# A nanobody against a bacteriocin transport accessory protein

The nanobody covered a surface of loops and helices on a bacteriocin transport accessory protein from Bacilli, where nonpolar side chains lay among charged groups and exposed backbone. All structures and binding outcomes described here were computed rather than measured.

Target sequence: MGIIKGNIETGGIKELHAKRLVSLLKSNKKYYLYIGFQECPYCRDFSETLREFSSNANLPIYYFNLNSGNSKLNESDKKFIEKVLNESVNLRGTPTFLKIEKKKIIAKFEGSQTTIRDLNDIN

Starting nanobody: EVQVVESGGGLVQPGGSLRLSCAASGFTFDSDSSVMAWYRQAPGNQHERVAIIFGKSFKLYPDSVKGRFTISRDNAKNTGYLQMNSLKSEDTAVYYCARRVYDSSGSNYYDYWGQGTQVTVSS

Predicted structure:
Amino acid sequence: MGIIKGNIETGGIKELHAKRLVSLLKSNKKYYLYIGFQECPYCRDFSETLREFSSNANLPIYYFNLNSGNSKLNESDKKFIEKVLNESVNLRGTPTFLKIEKKKIIAKFEGSQTTIRDLNDIN
Amino acid sequence: EVQVVESGGGLVQPGGSLRLSCAASGFTFDSDSSVMAWYRQAPGNQHERVAIIFGKSFKLYPDSVKGRFTISRDNAKNTGYLQMNSLKSEDTAVYYCARRVYDSSGSNYYDYWGQGTQVTVSS
Repeated sequence: MGIIKGNIETGGIKELHAKRLVSLLKSNKKYYLYIGFQECPYCRDFSETLREFSSNANLPIYYFNLNSGNSKLNESDKKFIEKVLNESVNLRGTPTFLKIEKKKIIAKFEGSQTTIRDLNDIN
Repeated sequence: EVQVVESGGGLVQPGGSLRLSCAASGFTFDSDSSVMAWYRQAPGNQHERVAIIFGKSFKLYPDSVKGRFTISRDNAKNTGYLQMNSLKSEDTAVYYCARRVYDSSGSNYYDYWGQGTQVTVSS
């Protein structure tokens, strides 16, 4: 079973719900953002790579679990997050790993084939 | 032997509704499809993604169909759906369902789609 167990906040990775993600996306901060969900069979394999990367990461790492959804957001925030994910990120699958600086996507990796070397290269 | 079959298209008047189905069969992979999308193509146009669902409930739509189209899935029947309401002439296109399935290693993914189903909105 490829379910990611529990909370990924261990090791410096912080799971976000949608309201906090909206705030983060509107900020001028630099960070990594991992997007996945519990039933994704490949998110378990990637979480091992991510845990290894997190021990030496130079920016905070956040995790948005798609299972949490966006239903509790007001309409404006809901439209904002959906527009960012659909247009800026062009989210097509999971896992997806992003480096974001000042609202710009600097790097995007899709799929569990993303290696620790790939992540270290953008560190 | 994996097959994807779209159905439910037809001729409908403006303002009408249709429900498209996306049935998959012949799975030989170890994982459930975790991502399903609907695309459409009118003659002379590029494919346009009109809906995508991640897992059971996280859905994205472009502005062109938001509020009118709803994607859903029934994992027990290995079937996805696109409910199309308030149809307009510009919705006339062949509609394709794309289902993403990952192999057991997570190293590769395969997108499966069928021959499409024609939707014609005309008075």

Numbering is sequential along each chain and follows no antibody scheme. Swaps were always made in the binder, and each variant was built on and compared with the reference, the best design so far.

## CDR2 and CDR3 around target residues 82–94

The first variant carried F54→Y in CDR2, where the phenylalanine lay against target L66, L91, R92 and G93. Predicted binding was greatly reduced. No reliable pose emerged, but the added hydroxyl probably suited this partly nonpolar patch poorly.

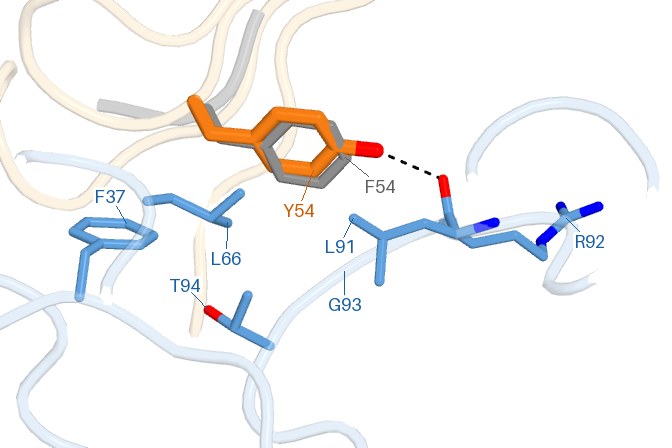
F54→Y beside target L66, L91, R92 and G93, with the old side chain gray, the new one orange and target residues blue. These views use one predicted model apiece and draw its polar contacts as dashes; the discussion ignores those that don't recur across predictions.

G55→Y and L60→F came together in CDR2. The glycine had grazed target F37, while the leucine rested on E82, L85 and N86 of a target helix. The pair was computed to be highly unfavorable. The binder could not be placed with confidence, and either larger side chain may have crowded the interface.

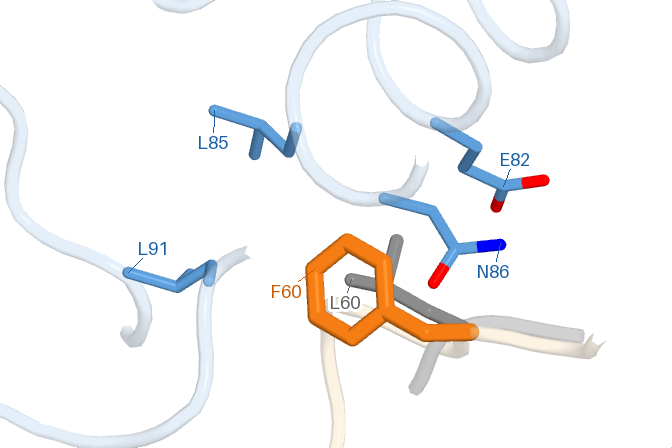
L60→F beside target E82, L85, N86 and L91.

In CDR3, Y102→F removed the hydroxyl from a tyrosine that leaned on target Y42 and hydrogen-bonded to the backbone of target T94. Predicted binding was essentially unchanged, and the swap was not kept. The phenylalanine only brushed those residues, while binder S33 gained contact with target P41. The hydrogen bond appeared dispensable.

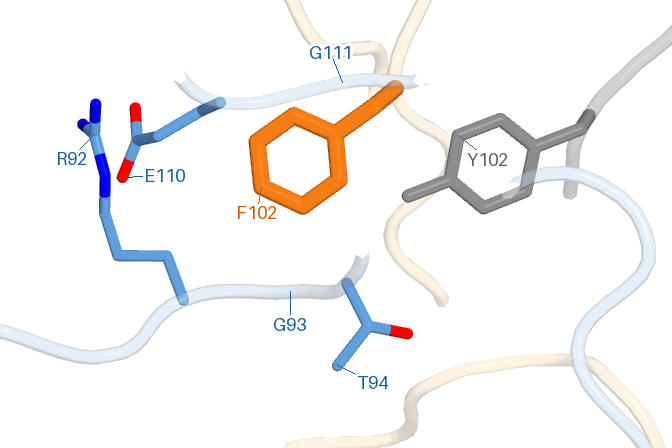
Y102→F near target G93 and T94, with the old binder superimposed on the new pose.

L60→V shortened the side chain lying on target E82, L85 and N86. This was predicted to weaken binding severely, and no dependable pose resulted. Valine is also nonpolar but branches closer to the backbone, so leucine's reach and shape probably mattered.

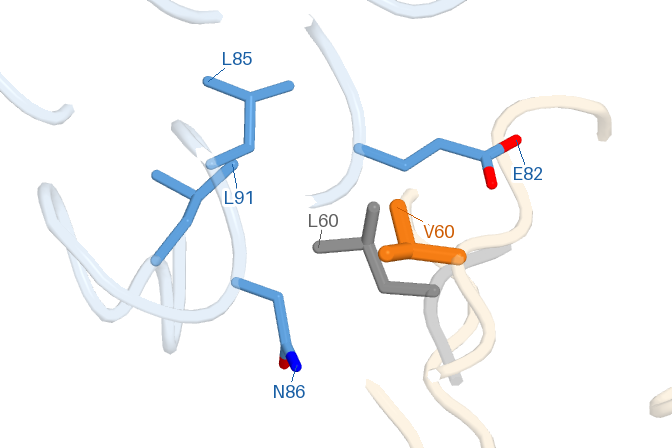
L60→V beside target E82, L85, N86 and L91.

F54→S put a small polar residue in place of the ring against target L66 and L91–G93. The swap was predicted to be very damaging. It left no trustworthy model of the complex, plausibly because serine could not cover the target's leucines.

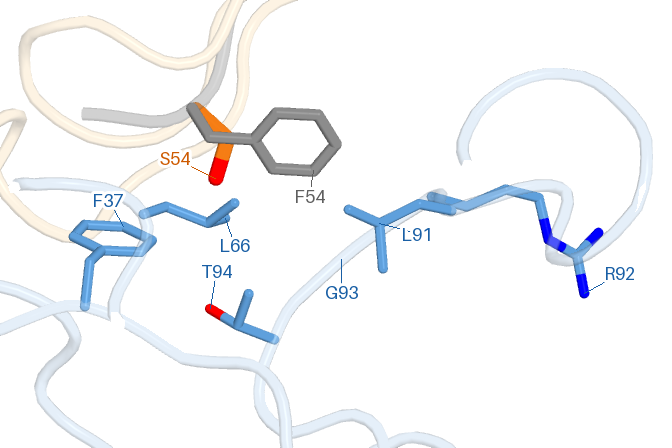
F54→S near target L66 and L91–G93, with the variant superimposed on the earlier pose.

## CDR3 near target Y42 and S112, and the CDR2 patch

Y102→G was paired with S107→R. The tyrosine had contacted target Y42 and T94, and the serine had lightly touched target S112 and Q113. Predicted binding improved, and the variant with both swaps became the reference. Binder G102 made a backbone hydrogen bond to target Y42, binder R107 grazed target Q113, and binder F58 lost contact with target N70. Glycine may have let the loop settle more comfortably, though neither swap was tested alone.

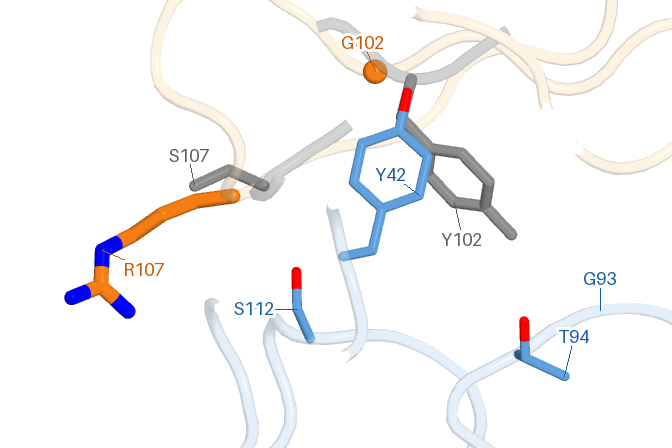
Y102→G and S107→R with target Y42, G93, T94 and S112.

The next variant combined F54→S with G102→K. In the new reference, the phenylalanine touched target F37 as well as L66 and L91–G93, and the glycine bonded to target Y42. Predicted binding was sharply reduced, with no reliable pose. The serine had already been damaging alone, so little could be inferred about the lysine.

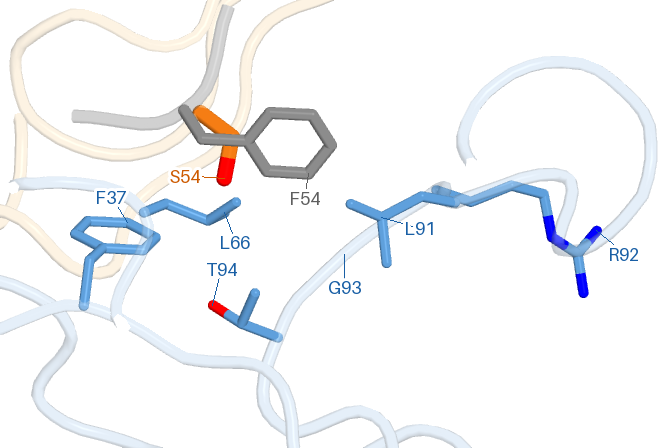
F54→S near target F37, L66 and L91, with the variant overlaid on the earlier pose.

R100→A and G106→N replaced an arginine that skimmed target R92 and G93 and a glycine whose backbone bonded to target S112. The pair was predicted to be tolerated, but was not carried forward. The alanine made no lasting contact and the asparagine only brushed target Q113, suggesting that neither original contact was essential.

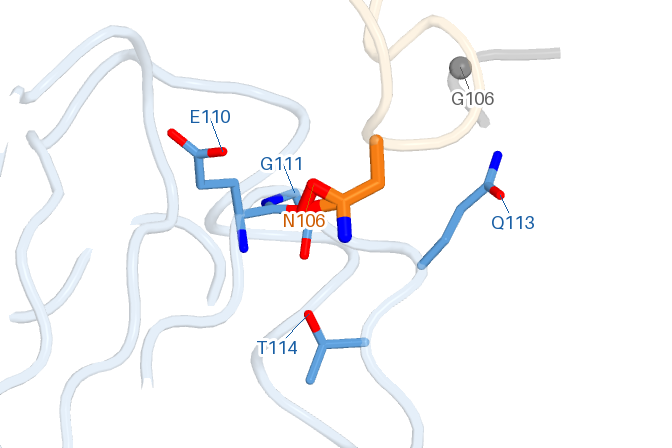
G106→N near target G111 and Q113, with the old binder overlaid on the new pose.

G106→L placed a nonpolar side chain on the residue bonded to target S112. Predicted binding stayed about level, so the reference stood. The bond gave way to slight contact with target Q113, and the leucine probably found little surface to bury.

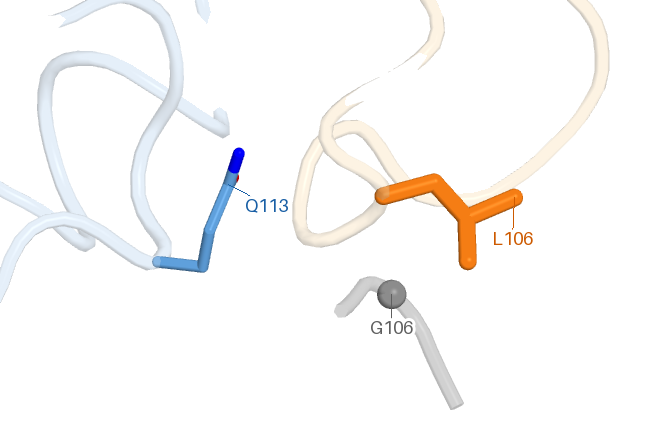
G106→L near target Q113, with the old binder overlaid on the new pose.

G106→H changed that same S112-bonded glycine, alongside Y109→M at a tyrosine with no persistent target contact. The combination was computed to be neutral and was not retained. Both new side chains rested on target Y42, so the added packing brought no evident net gain.

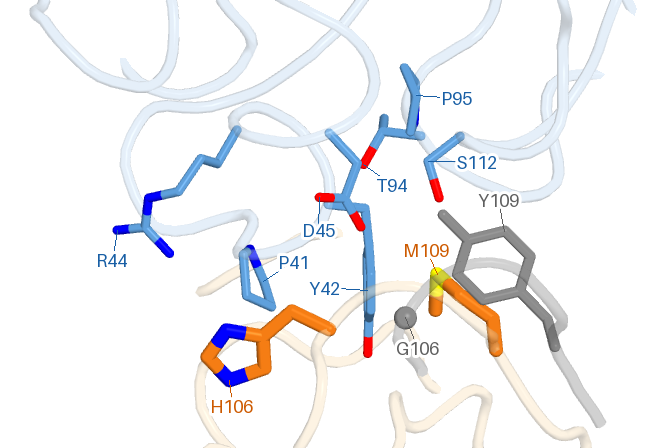
G106→H and Y109→M with target P41, Y42, T94 and S112.

## The target's L66–L91 patch and the CDR3 edge

F54→G removed the ring from target F37, L66 and L91–G93, while L60→Y enlarged the residue on target E82, L85, N86 and L91. Together they were predicted to weaken binding greatly. No convincing pose remained. Lost nonpolar contact, crowding at the helix or both could have been responsible.

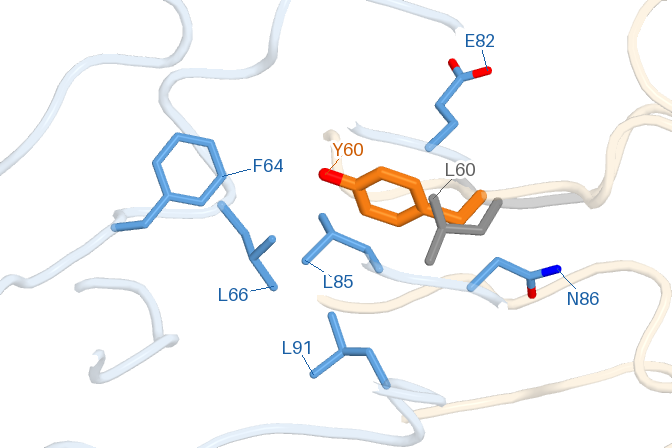
L60→Y beside target E82, L85, N86 and L91.

F54→E introduced a charge where the ring met target F37, L66 and L91, and V101→I altered a CDR3 residue without stable target contact. The result was computed to be strongly unfavorable, and the binder's placement was uncertain. The cost of burying a carboxylate among nonpolar groups was a likely cause, although the isoleucine's effect was not isolated.

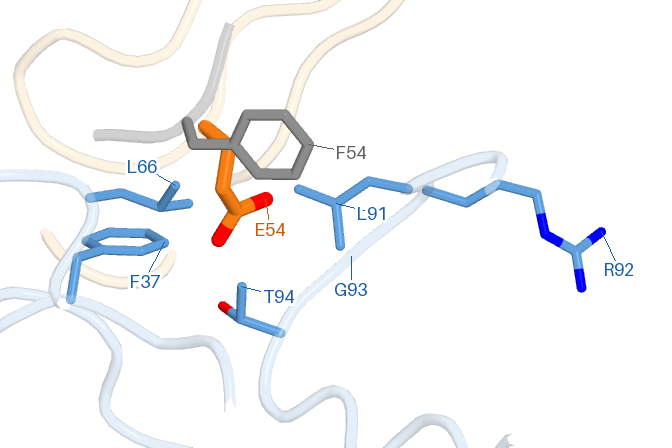
F54→E near target F37, L66 and L91, with the variant overlaid on the earlier pose.

G102→F and Y109→H replaced the glycine bonded to target Y42 and a tyrosine that made no regular contact. Predicted binding was reduced. The phenylalanine lay against target Y42 without the backbone bond, and the histidine found no steady partner. This fitted a preference for glycine at binder position 102, though the histidine may have contributed.

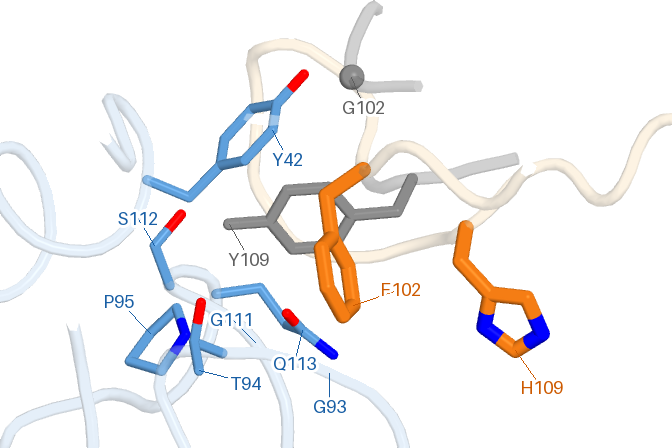
G102→F and Y109→H with target Y42, T94 and S112.

S31→Q, at a CDR1 position with no consistent target contact, accompanied F54→Y at the patch around target F37, L66 and L91. The variant was predicted to be highly damaging. The glutamine remained unengaged. The tyrosine touched target L66, L91 and R92 and hydrogen-bonded to the L91 backbone, but no longer packed against F37 or G93. The new bond apparently did not repay the cost of accommodating a hydroxyl.

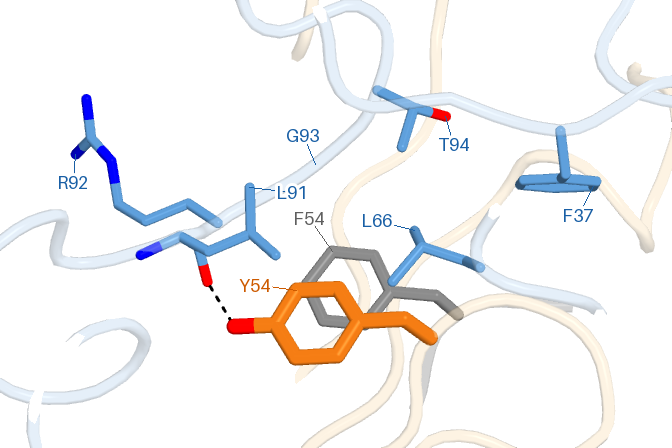
F54→Y beside target F37, L66, L91 and R92.

R107→Q removed the charge from a side chain in glancing contact with target Q113. Predicted binding hardly moved, and the arginine stayed. Glutamine made the same light contact, suggesting that positive charge here was not needed for the earlier gain.

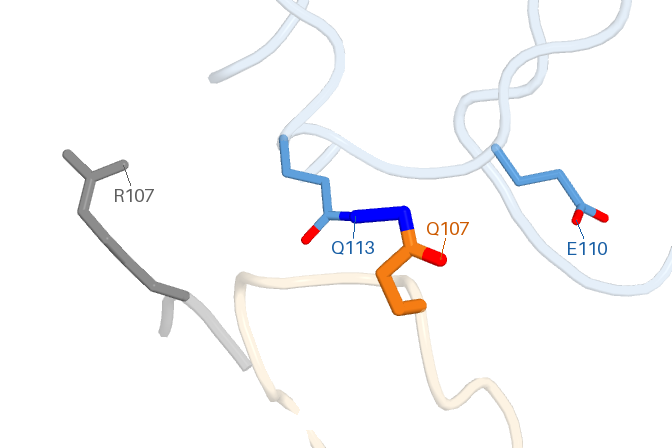
R107→Q near target E110 and Q113, with the old binder overlaid on the new pose.

Y61→H changed a CDR2 residue that grazed target N86, and G106→N changed the glycine bonded to target S112. These swaps were predicted to be tolerated, and the reference remained as it was. The histidine still grazed target N86 and the asparagine had no stable contact. Binder D103 gained a hydrogen bond to target S112, perhaps compensating for the lost one.

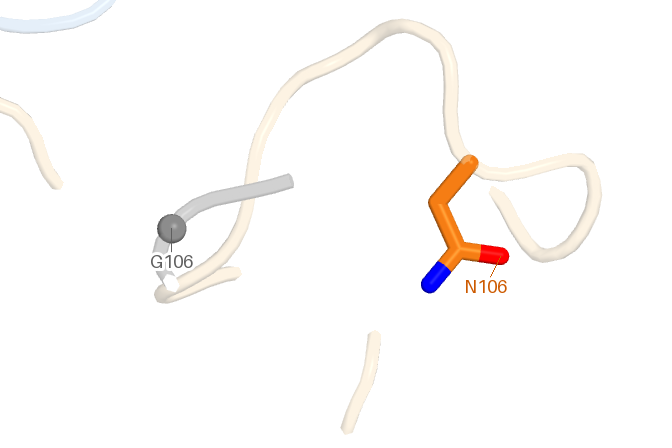
G106→N with the old binder overlaid on the new pose and no target residue near enough to draw.

F54→L put a smaller nonpolar side chain where the ring met target F37, L66 and L91–G93. The swap was predicted to strengthen binding and was kept. Leucine held all those contacts except F37. Binder K56 gained a backbone hydrogen bond to target N67, and binder D103 bonded to target S112. Meanwhile, binder F58 lost contact with target G69, and binder G102 lost its bond to target Y42. Leucine probably preserved the nonpolar cover while letting the loops seat differently.

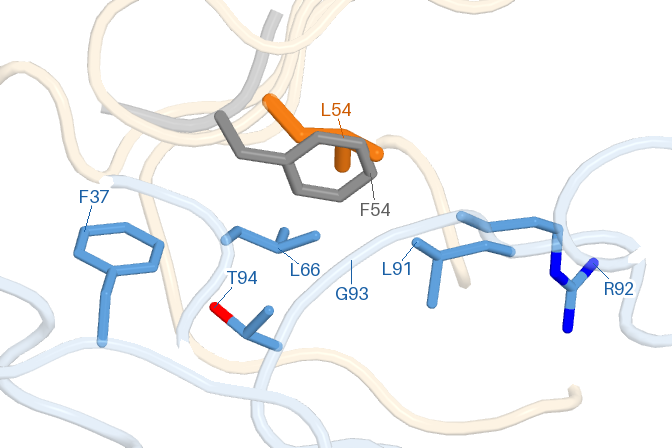
F54→L beside target F37, L66, L91, R92 and G93.

## The whole interface

The best design carried F54→L, Y102→G and S107→R. Its predicted binding was greatly improved over the start, and its interface was modelled with confidence.

Final nanobody: EVQVVESGGGLVQPGGSLRLSCAASGFTFDSDSSVMAWYRQAPGNQHERVAIILGKSFKLYPDSVKGRFTISRDNAKNTGYLQMNSLKSEDTAVYYCARRVGDSSGRNYYDYWGQGTQVTVSS

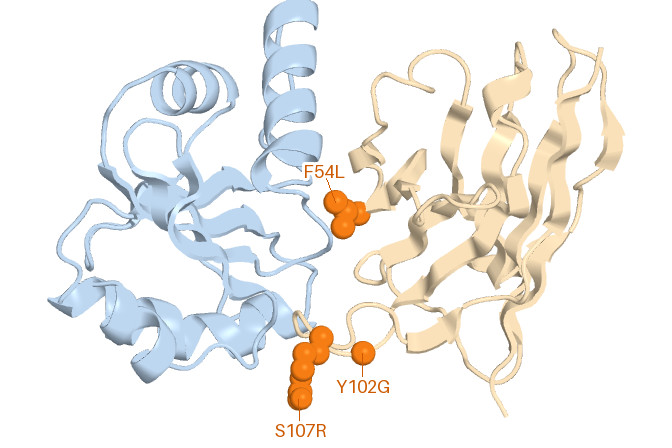
The final complex, with the target pale blue, the binder pale orange and side chains that differ from the start as orange spheres.

The predictions favored an interface carried by nonpolar CDR2 residues. Binder position 54 needed a hydrophobic side chain against target L66 and L91, with leucine preferred to phenylalanine. Position 60 did best with leucine against the target helix at E82–N86. Around them, binder I52 lay on target R92, binder F58 on target L66, N70 and L85, and binder R49 hydrogen-bonded to target N86 and L91, although these three were never varied.

In CDR3, binder D103, also never varied, contacted target Y42, G111 and S112. The predictions leaned toward glycine at binder position 102, on evidence from paired swaps, and accepted varied side chains at 106 and 107. They argued against tyrosine or serine at 54 and valine at 60. Glycine or glutamate at 54 and aromatic rings at 55 or 60 also looked best avoided, though each appeared only alongside another swap.